Side-chain substitutions in an antibody against 5-hydroxyisourate hydrolase

The target is 5-hydroxyisourate hydrolase, an enzyme of uric acid breakdown, and the binder is an antibody Fv.

Target sequence: MSLSTHVLDTARGRPAPGLQVTCERRDGDGWQHLTTRETNDDGRIGDLLGREELTAGVHRLTFATGAWAAAHGRETFWPEVTVTFEIAAPDEHHHVPLLLSPFGYSTYRGS

Starting design: VH: EVQLVESGAEVKKPGSSVKVSCKASGYTSNEYMMHWVRQAPGQGLEWMGGIIFPVGLTYYAQKFQGRVTITADESTSTAYMELSSLRSEDTAVYYCARASIDYMGKMGVWGQGTTVTVSS VL: QSALTQPASVSGSLGQSVTISCTGTSSEVGPDGFDSWYQQHPGKAPNLMIYEGKRQSGVSNRFSGSKSGNTASLTISGLQAEDEADYYCSSLAGGRHWVFGGGTKLTVL

A model of the two together, with the target as the first chain:
């Protein structure tokens, strides 16, 4: 099983390619860096954490939305977006997408 | 191959509401945008709004803001459009159309249309 | 906010080619915009033919889409009787609001 994400540019109704996503796991009172990847042409990262890397605990994804918007000539209120979530069952697939617009965003546990 | 089946034709009086359903059949992703598009007799297509599923985020055309409510029930693969305060000019065929979440404007699958007639 | 502009009607003879235009703003149909084309036969739901210049599955290669400036074009070559229908372009207007052109009735002579 894996941790994956999908970034969608809702202002254009299309994927957000080339957007950097950093995954961290809570480690005491701080955070351990696990990986940093970029979304592909479909706005996806399918194996942000692979099966051997997926563990129980509190995690967060940081989406580099400001850098992405600058690279695409876009206006944004969001220099970055951080989503914190708990992995309770590391043997399940976890999908944490971001629906991004200039002045709003949504996230959810997808499939 | 997803198919969309809409609810049956409705005859309504002015001032009432109508709720049209749109049920998906076949294999389908749980992540999609469902659009609602209407067509008055002899007229062109008019986009009313849509919903992004499963998150439930809705968008409405300005013309219909305040009169239209779009919802979805993932457990039954069914989307709904309710239009309130009906007038005679709301007489139209109401279509649902589905787009993958990747390309939200690609309305590749359409329902058969629901005829709503508003008359006194 | 501009509506997408299509001719009300076009006609052509069997075997000929016709082009249906769709003009909007640069954000709607310009180089960074979107365009798609739908065919609708009487009493039927619309059917997506072209999305961003690409033919959809099951659509004849007689249909092609192109774009120049703020105008998208649908070209139908080798006209056949079944091509007689209404044709709509569509795009994204003003953010997250989808719009359709007024439609073009194609008559095959």
């Amino acid at each position: 099983m894996s941790l994956s994400t999908h970034v969608l540019d809702t202002a254009r109704g299309r994927p957000a390619p080339g957007l950097q996503v950093t995954c961290e796991r809570r480690d005491g009172d701080g955070w351990q860096h696990l990986t940093t990847r970029e979304t592909n042409d479909d706005g996806r990262i399918g194996d942000l954490l692979g099966r051997e890397e997926l563990t129980a605990g509190v995690h967060r994804l940081t989406f580099a939305t400001g850098a992405w918007a600058a690279a695409h000539g876009r206006e944004t209120f969001w220099p970055e977006v951080t989503v914190t979530f708990e992995i309770a069952a590391p043997d399940e697939h976890h999908h944490v997408p971001l629906l991004l617009s200039p002045f709003g965003y949504s996230t959810y546990r997808g499939s | 191959e997803v198919q969309l089946v809409e609810s049956g034709a409705e005859v309504k009086k002015p001032g009432s509401s109508v709720k049209v359903s749109c049920k998906a059949s076949g294999y389908t992703s749980n992540e999609y945008m469902m659009h609602w598009v209407r067509q008055a007799p002899g007229q062109g297509l008019e986009w009313m709004g849509g919903i992004i599923f499963p998150v439930g985020l809705t968008y409405y055309a300005q013309k219909f803001q305040g009169r239209v409510t779009i919802t979805a029930d993932e457990s039954t693969s069914t989307a709904y459009m309710e239009l309130s305060s009906l007038r005679s000019e709301d007489t139209a065929v109401y279509y649902c159309a589905r787009a993958s979440i990747d390309y939200m404007g690609k309305m590749g699958v359409w329902g058969q249309g629901t005829t709503v007639t508003v008359s006194s | 906010q501009s509506a997408l502009t299509q001719p009300a009607s076009v006609s052509g003879s069997l075997g000929q080619s016709v082009t249906i235009s769709c003009t909007g703003t640069s954000s709607e149909v310009g180089p960074d915009g979107f365009d798609s084309w739908y065919q609708q036969h009487p009493g039927k739901a619309p059917n997506l033919m072209i999305y961003e210049g690409k033919r959809q599955s099951g659509v004849s290669n007689r249909f092609s889409g192109s774009k120049s400036g703020n105008t998208a074009s649908l070209t139908i070559s080798g006209l056949q009787a079944e091509d007689e229908a209404d044709y709509y372009c569509s795009s994204l207007a003003g953010g997250r609001h989808w719009v359709f052109g007024g439609g073009t009735k194609l008559t095959v002579l």

The site combines the target's strand residues H6, L8, G13, R14, P15, R44, H95, L99 and S106 with its loop residues T10, A11, R12, D42, P97, Y108, G110 and S111. Target residues have no prefix, while antibody residues carry H: (heavy chain) or L: (light chain) and are numbered sequentially along each chain.

All structures and binding outcomes here come from computational prediction, not measurement. Each step is compared with the reference, the best design so far, which is initially the starting design.

Step 1. Problem: H:L57, in CDR-H2, grazes S106. What does H:L57->F do? Solution: Predicted binding is much weaker, and leucine stays. The variant cannot be placed reliably on the target, so its contacts are unknown. A rigid aromatic ring may be hard to accommodate here.

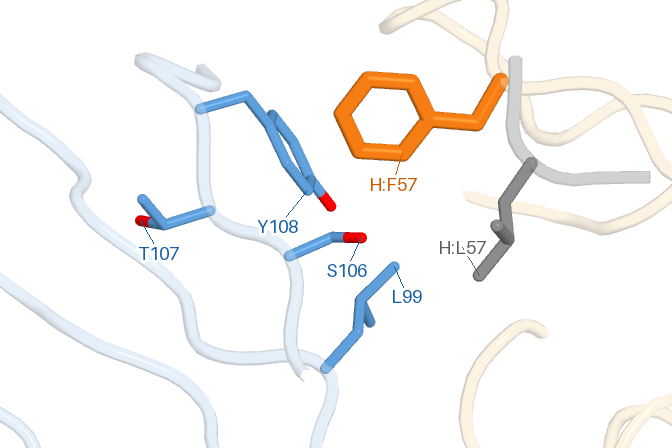
H:L57->F beside target L99, S106 and Y108, with the old side chain gray, the new one orange and target residues blue. Here and below, any dashes link polar atoms that lie close in one sampled model; the text goes by what most predictions agree on, which may be fewer bonds.

Step 2. Problem: H:E31 in CDR-H1 lies against Y108 and hydrogen-bonds to it, while H:D102 in CDR-H3 has a hydrogen bond to H6 and a salt bridge to R44. How does H:E31->S/H:D102->I fare? Solution: The pair is expected to hurt badly and is dropped. No trustworthy arrangement of the complex emerges. Removing polar contacts from two loops at once is a plausible cause, but the blame cannot be divided.

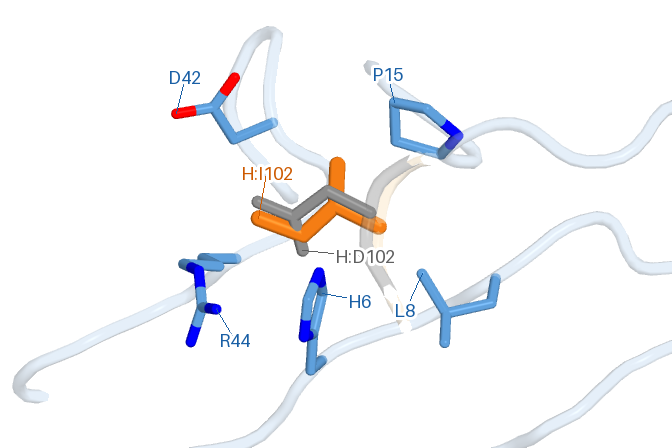
H:D102->I among target H6, L8, P15, D42 and R44.

Step 3. Problem: L:F34 in CDR-L1 rests against R12 and R14, and L:R96 in CDR-L3 against T10. What follows from L:F34->Y/L:R96->Y? Solution: Predicted binding is about the same, so the reference stands. L:Y96 hydrogen-bonds to T10 and S101 and also meets A11, whereas L:Y34 keeps R14 but leaves R12. A gain in one loop may offset a loss in the other.

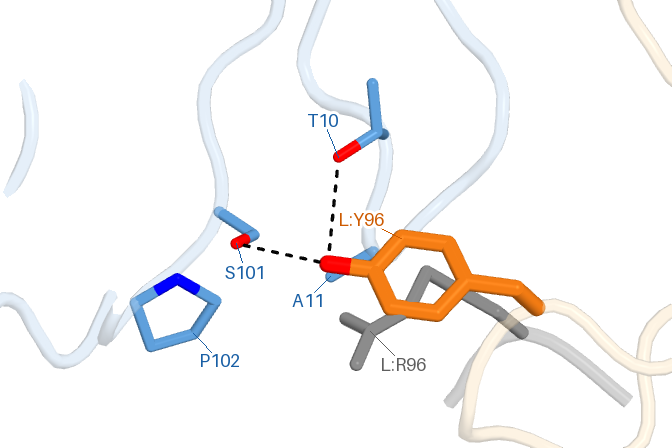
L:R96->Y with target T10, A11, S101 and P102.

Step 4. Problem: H:P54 in CDR-H2 sits against Y108. What is the effect of H:P54->V? Solution: The modelled interface improves, and this variant becomes the reference. Valine still touches Y108, while elsewhere H:I101 reaches L99 and L:R96 reaches A11. Replacing proline may relax the backbone while preserving a small hydrophobic partner for the tyrosine.

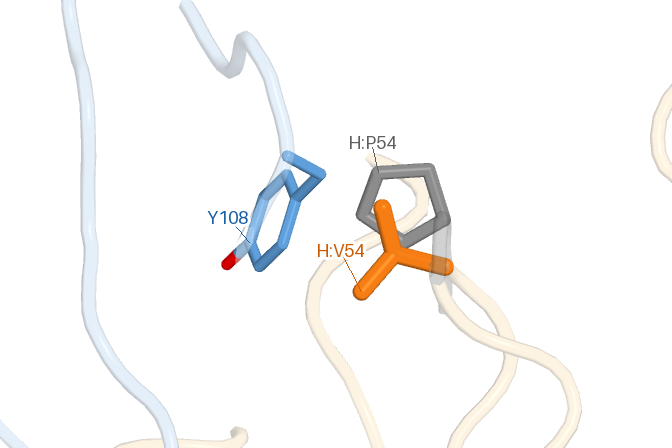
H:P54->V next to target Y108.

Step 5. Problem: In the new reference, H:D102 retains its salt bridge to R44. What happens with H:D102->S? Solution: Predicted binding is stronger, and serine is carried forward. It only brushes H6, L8, G13, R14, P15 and R44, and the contacts just gained with L99 and A11 disappear. The contacts do not explain the improvement. Perhaps stripping water from the aspartate costs more than its salt bridge repays.

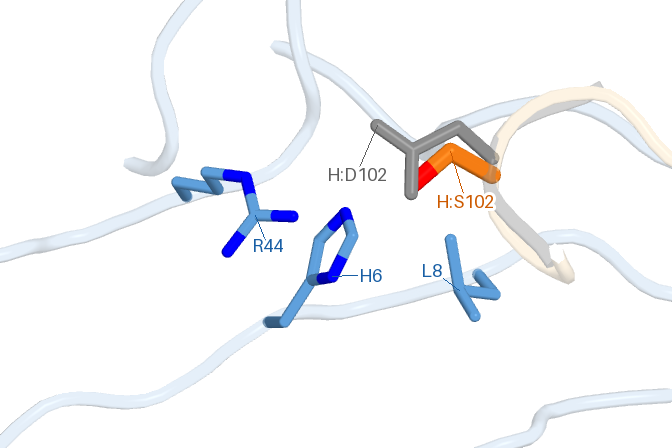
H:D102->S near target H6, L8 and R44.

Step 6. Problem: Neither L:G33 in CDR-L1 nor L:H97 in CDR-L3 touches the target consistently. Does L:G33->D/L:H97->E change anything? Solution: The predicted effect is positive, and both substitutions join the reference. L:D33 forms a salt bridge with R12 and L:F34 gains a backbone hydrogen bond to R14, although L:R96 loses its hold on T10. L:E97 finds no lasting partner. Pairing an acid with R12 is the likeliest explanation, but the step does not isolate it.

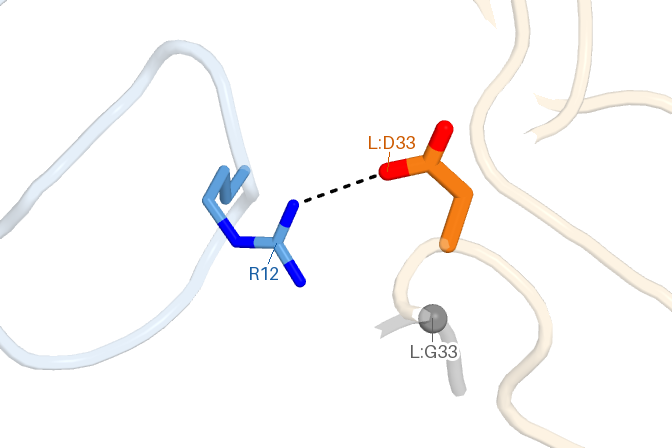
L:G33->D beside target R12.

Step 7. Problem: H:G105 in CDR-H3 skims G13, and L:F34 has its backbone hydrogen bond to R14. What comes of H:G105->N/L:F34->Y? Solution: The modelled interaction gets weaker, and neither is kept. Asparagine still only skims G13, while L:Y34 has no persistent contact. The lost hydrogen bond may matter, but so may glycine's flexibility, especially since the same tyrosine is part of a neutral pair in step 3.

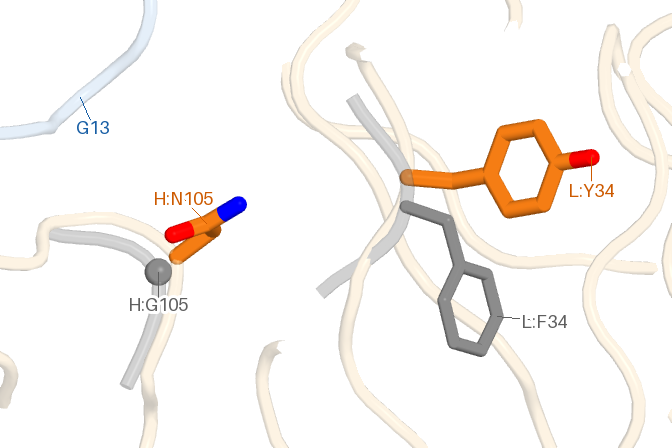
H:G105->N/L:F34->Y shown with target G13.

Step 8. Problem: H:L57 lightly touches S106, and L:D33 pairs with R12. How does H:L57->R/L:D33->K compare? Solution: Predicted binding is weaker, leaving the reference unchanged. H:R57 hydrogen-bonds to S106 and L:K33 makes a backbone hydrogen bond to R14, but the R12 salt bridge is gone. Turning an acid into a base beside two arginines probably outweighs the new bonds, though H:R57 could also contribute.

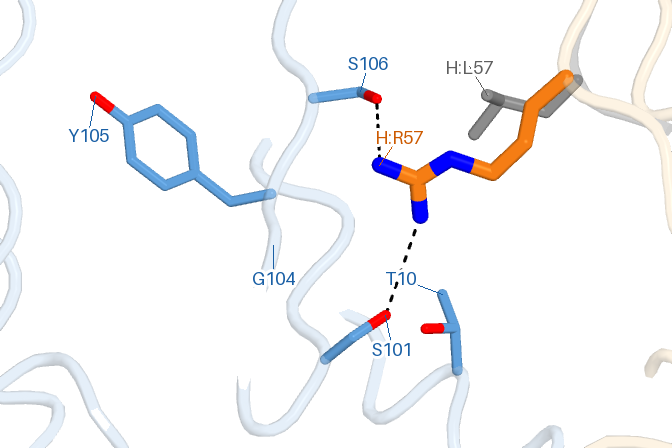
H:L57->R among target T10, S101, Y105 and S106.

Step 9. Problem: L:D32 in CDR-L1 makes a backbone hydrogen bond to R12. What does lengthening it through L:D32->E do? Solution: The predicted effect is neutral, and the substitution is not adopted. Glutamate forms a salt bridge with R12 in place of the hydrogen bond, apparently an even trade.

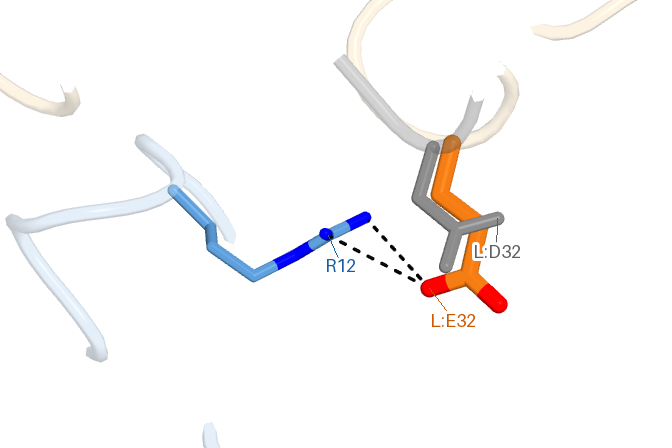
L:D32->E next to target R12.

Step 10. Problem: L:D32 still has its bond to R12, while L:E52 in CDR-L2 lies along R14 and forms a salt bridge with it. What results from L:D32->W/L:E52->D? Solution: The modelled interaction gets stronger, and the pair enters the reference. Tryptophan makes no consistent contact. L:D52 keeps the R14 salt bridge, and L:D33 now engages R14 as well as R12, although the positive framework residue L:K67 also ends up near R14. The shorter acid may let R14 settle between two carboxylates, but neither substitution can be credited alone.

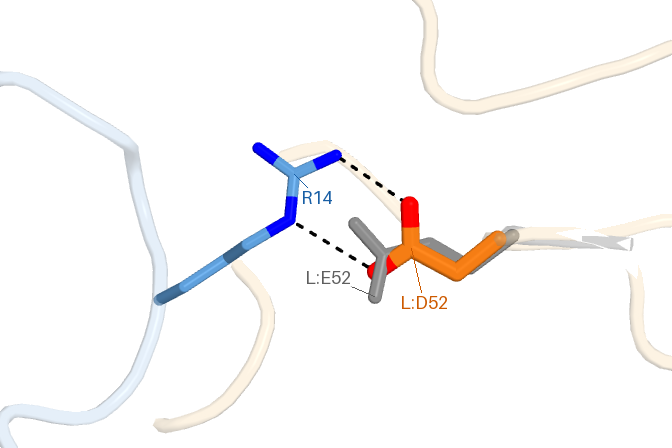
L:E52->D beside target R14.

Step 11. Problem: H:V54 rests against Y108. How does the aromatic substitution H:V54->Y fare? Solution: It is expected to hurt, so valine remains. Tyrosine touches both Y108 and G110, and H:S102 gains a hydrogen bond to H6. However, the hydrogen bonds from H:E31 to Y108 and from L:F34 to R14 vanish, as does the contact of H:I52 with L99. The larger ring seems to shift the antibody at the expense of contacts in both chains.

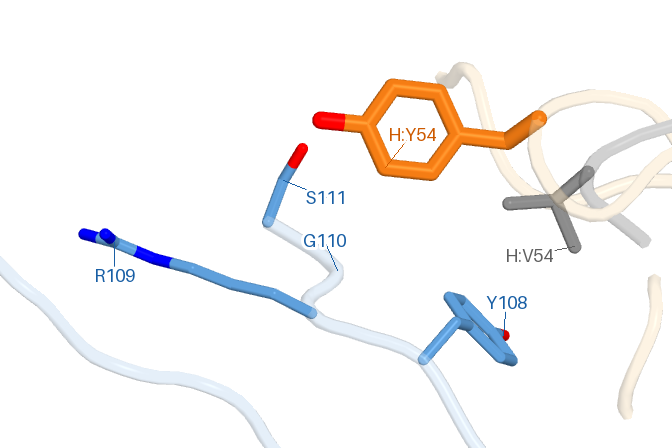
H:V54->Y with target Y108, R109, G110 and S111.

Step 12. Problem: H:M104 in CDR-H3 lies against G13, and their backbones share a hydrogen bond. What does H:M104->T change? Solution: Predicted binding hardly moves, and methionine is retained. Threonine gives up the packing but preserves the hydrogen bond, suggesting that the main chain matters more here than the side chain.

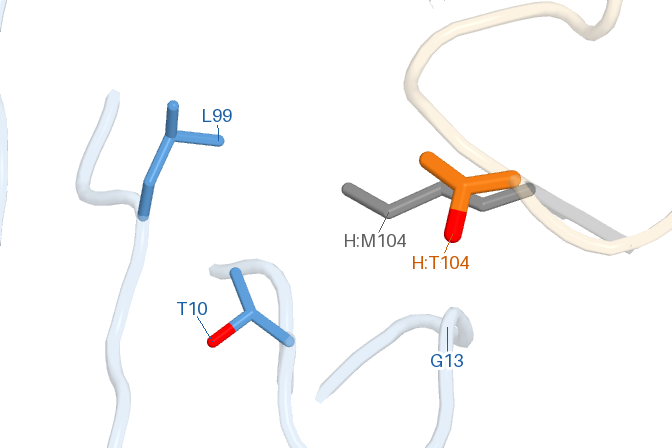
H:M104->T near target T10, G13 and L99.

Step 13. Problem: In CDR-L1, L:F34 has a backbone hydrogen bond to R14, which L:D35 only grazes. What is expected of L:F34->R/L:D35->K? Solution: The modelled interface deteriorates sharply, and the pair is discarded. L:R34 presses its positive charge against R14, and L:K35 has no regular partner. L:W32 now meets R12, but the salt bridges of L:D33 and L:D52 are all lost. Added positive charge probably disrupts the acidic patch that holds the target's arginines.

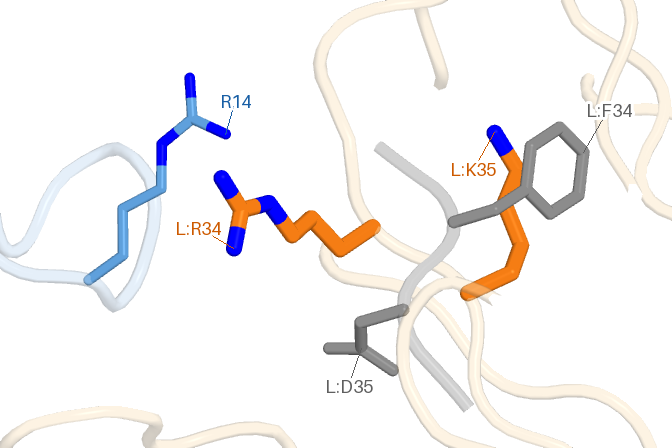
L:F34->R/L:D35->K shown with target R14.

Step 14. Problem: H:Y59 in CDR-H2 makes only glancing contact with T10, as L:D35 does with R14. What does H:Y59->F/L:D35->S do? Solution: The predicted effect is strongly negative, and the reference holds. Neither new residue stays in touch with the target, while H:V55 gains contact with S106. These small changes do not account for so large a loss. The aspartate's charge may act at a distance, or either original side chain may support a loop's shape.

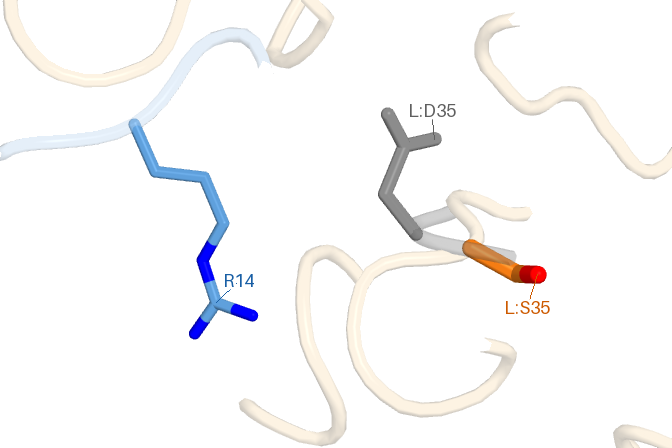
L:D35->S near target R14.

Step 15. Problem: H:S102 sits loosely among H6, L8, G13, R14, P15 and R44. What follows from H:S102->Y? Solution: Predicted binding is weaker, so serine stays. Tyrosine lies against H6 and L8, but H:I52 parts from L99. With serine outperforming both aspartate and tyrosine, this position appears to suit a small, uncharged side chain.

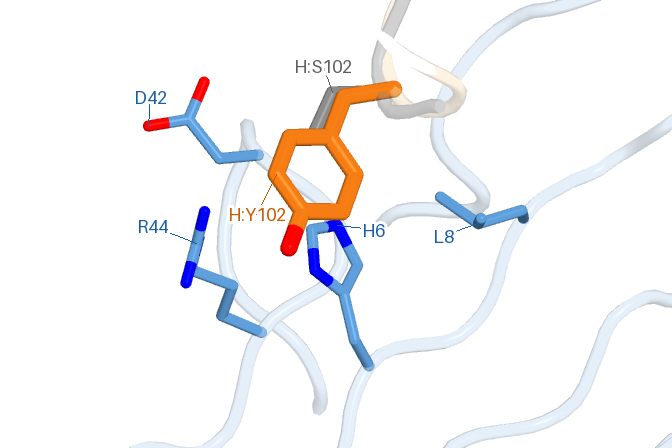
H:S102->Y among target H6, L8, D42 and R44.

Step 16. Problem: H:E31 touches and hydrogen-bonds to Y108, and H:I101 in CDR-H3 nestles against L8 and L99. How does H:E31->W/H:I101->W turn out? Solution: The modelled interaction gets far weaker, and both are rejected. The prediction gives no dependable binding geometry from which to read contacts. Two bulky rings plausibly crowd the surface around L8, L99 and Y108, though either could be responsible.

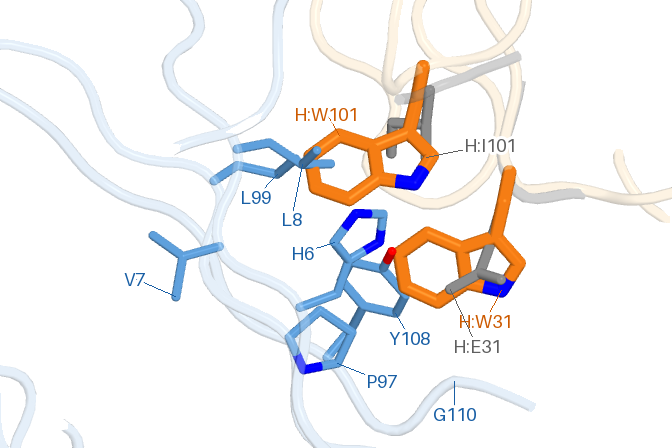
H:E31->W/H:I101->W laid onto the reference's pose, with target residues including L8, P97, L99 and Y108.

The best design overall is the reference set in step 10, carrying H:P54->V/H:D102->S/L:D32->W/L:G33->D/L:E52->D/L:H97->E. Its predicted binding is much stronger than that of the starting design, and its interface is modelled with confidence.

Final design: VH: EVQLVESGAEVKKPGSSVKVSCKASGYTSNEYMMHWVRQAPGQGLEWMGGIIFVVGLTYYAQKFQGRVTITADESTSTAYMELSSLRSEDTAVYYCARASISYMGKMGVWGQGTTVTVSS VL: QSALTQPASVSGSLGQSVTISCTGTSSEVGPWDFDSWYQQHPGKAPNLMIYDGKRQSGVSNRFSGSKSGNTASLTISGLQAEDEADYYCSSLAGGREWVFGGGTKLTVL

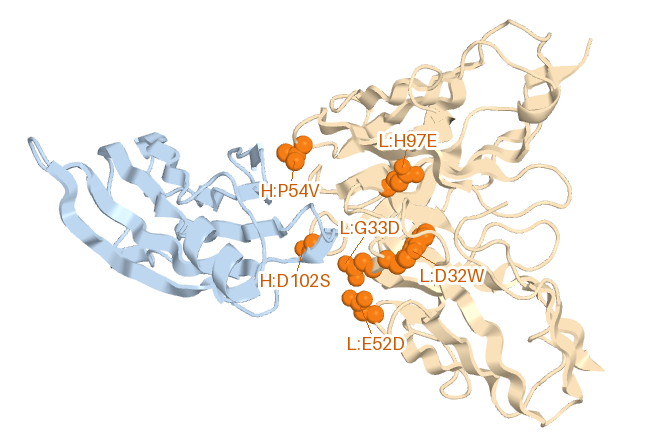
The whole final complex, with the target pale blue, the binder pale orange and side chains that differ from the start as orange spheres.

On the heavy chain, the predictions favor medium-sized aliphatic side chains over the target's L8, L99 and Y108, supplied by H:I52, H:V54, H:V55 and H:I101. Hydrogen bonds complement them: H:E31 to Y108, H:Y103 to D42 while it rests against P15, and the backbone of H:M104 to G13, where threonine serves about as well. A small, neutral residue is preferred at H:102.

On the light chain, they favor acids facing R12 and R14, with L:D33 and L:D52 forming salt bridges and L:D35 possibly assisting. L:F34 adds a backbone hydrogen bond to R14, and L:L92 lies against R12.

The predictions argue against positive charge at L:33 through L:35, tyrosine at H:54 or H:102, and phenylalanine at H:57. Replacing H:E31, H:Y59, H:I101 or L:D35 also looks risky, although that evidence, like the evidence on light-chain charge, comes only from paired substitutions. Extra local contacts are not expected to help when they displace those elsewhere in the interface.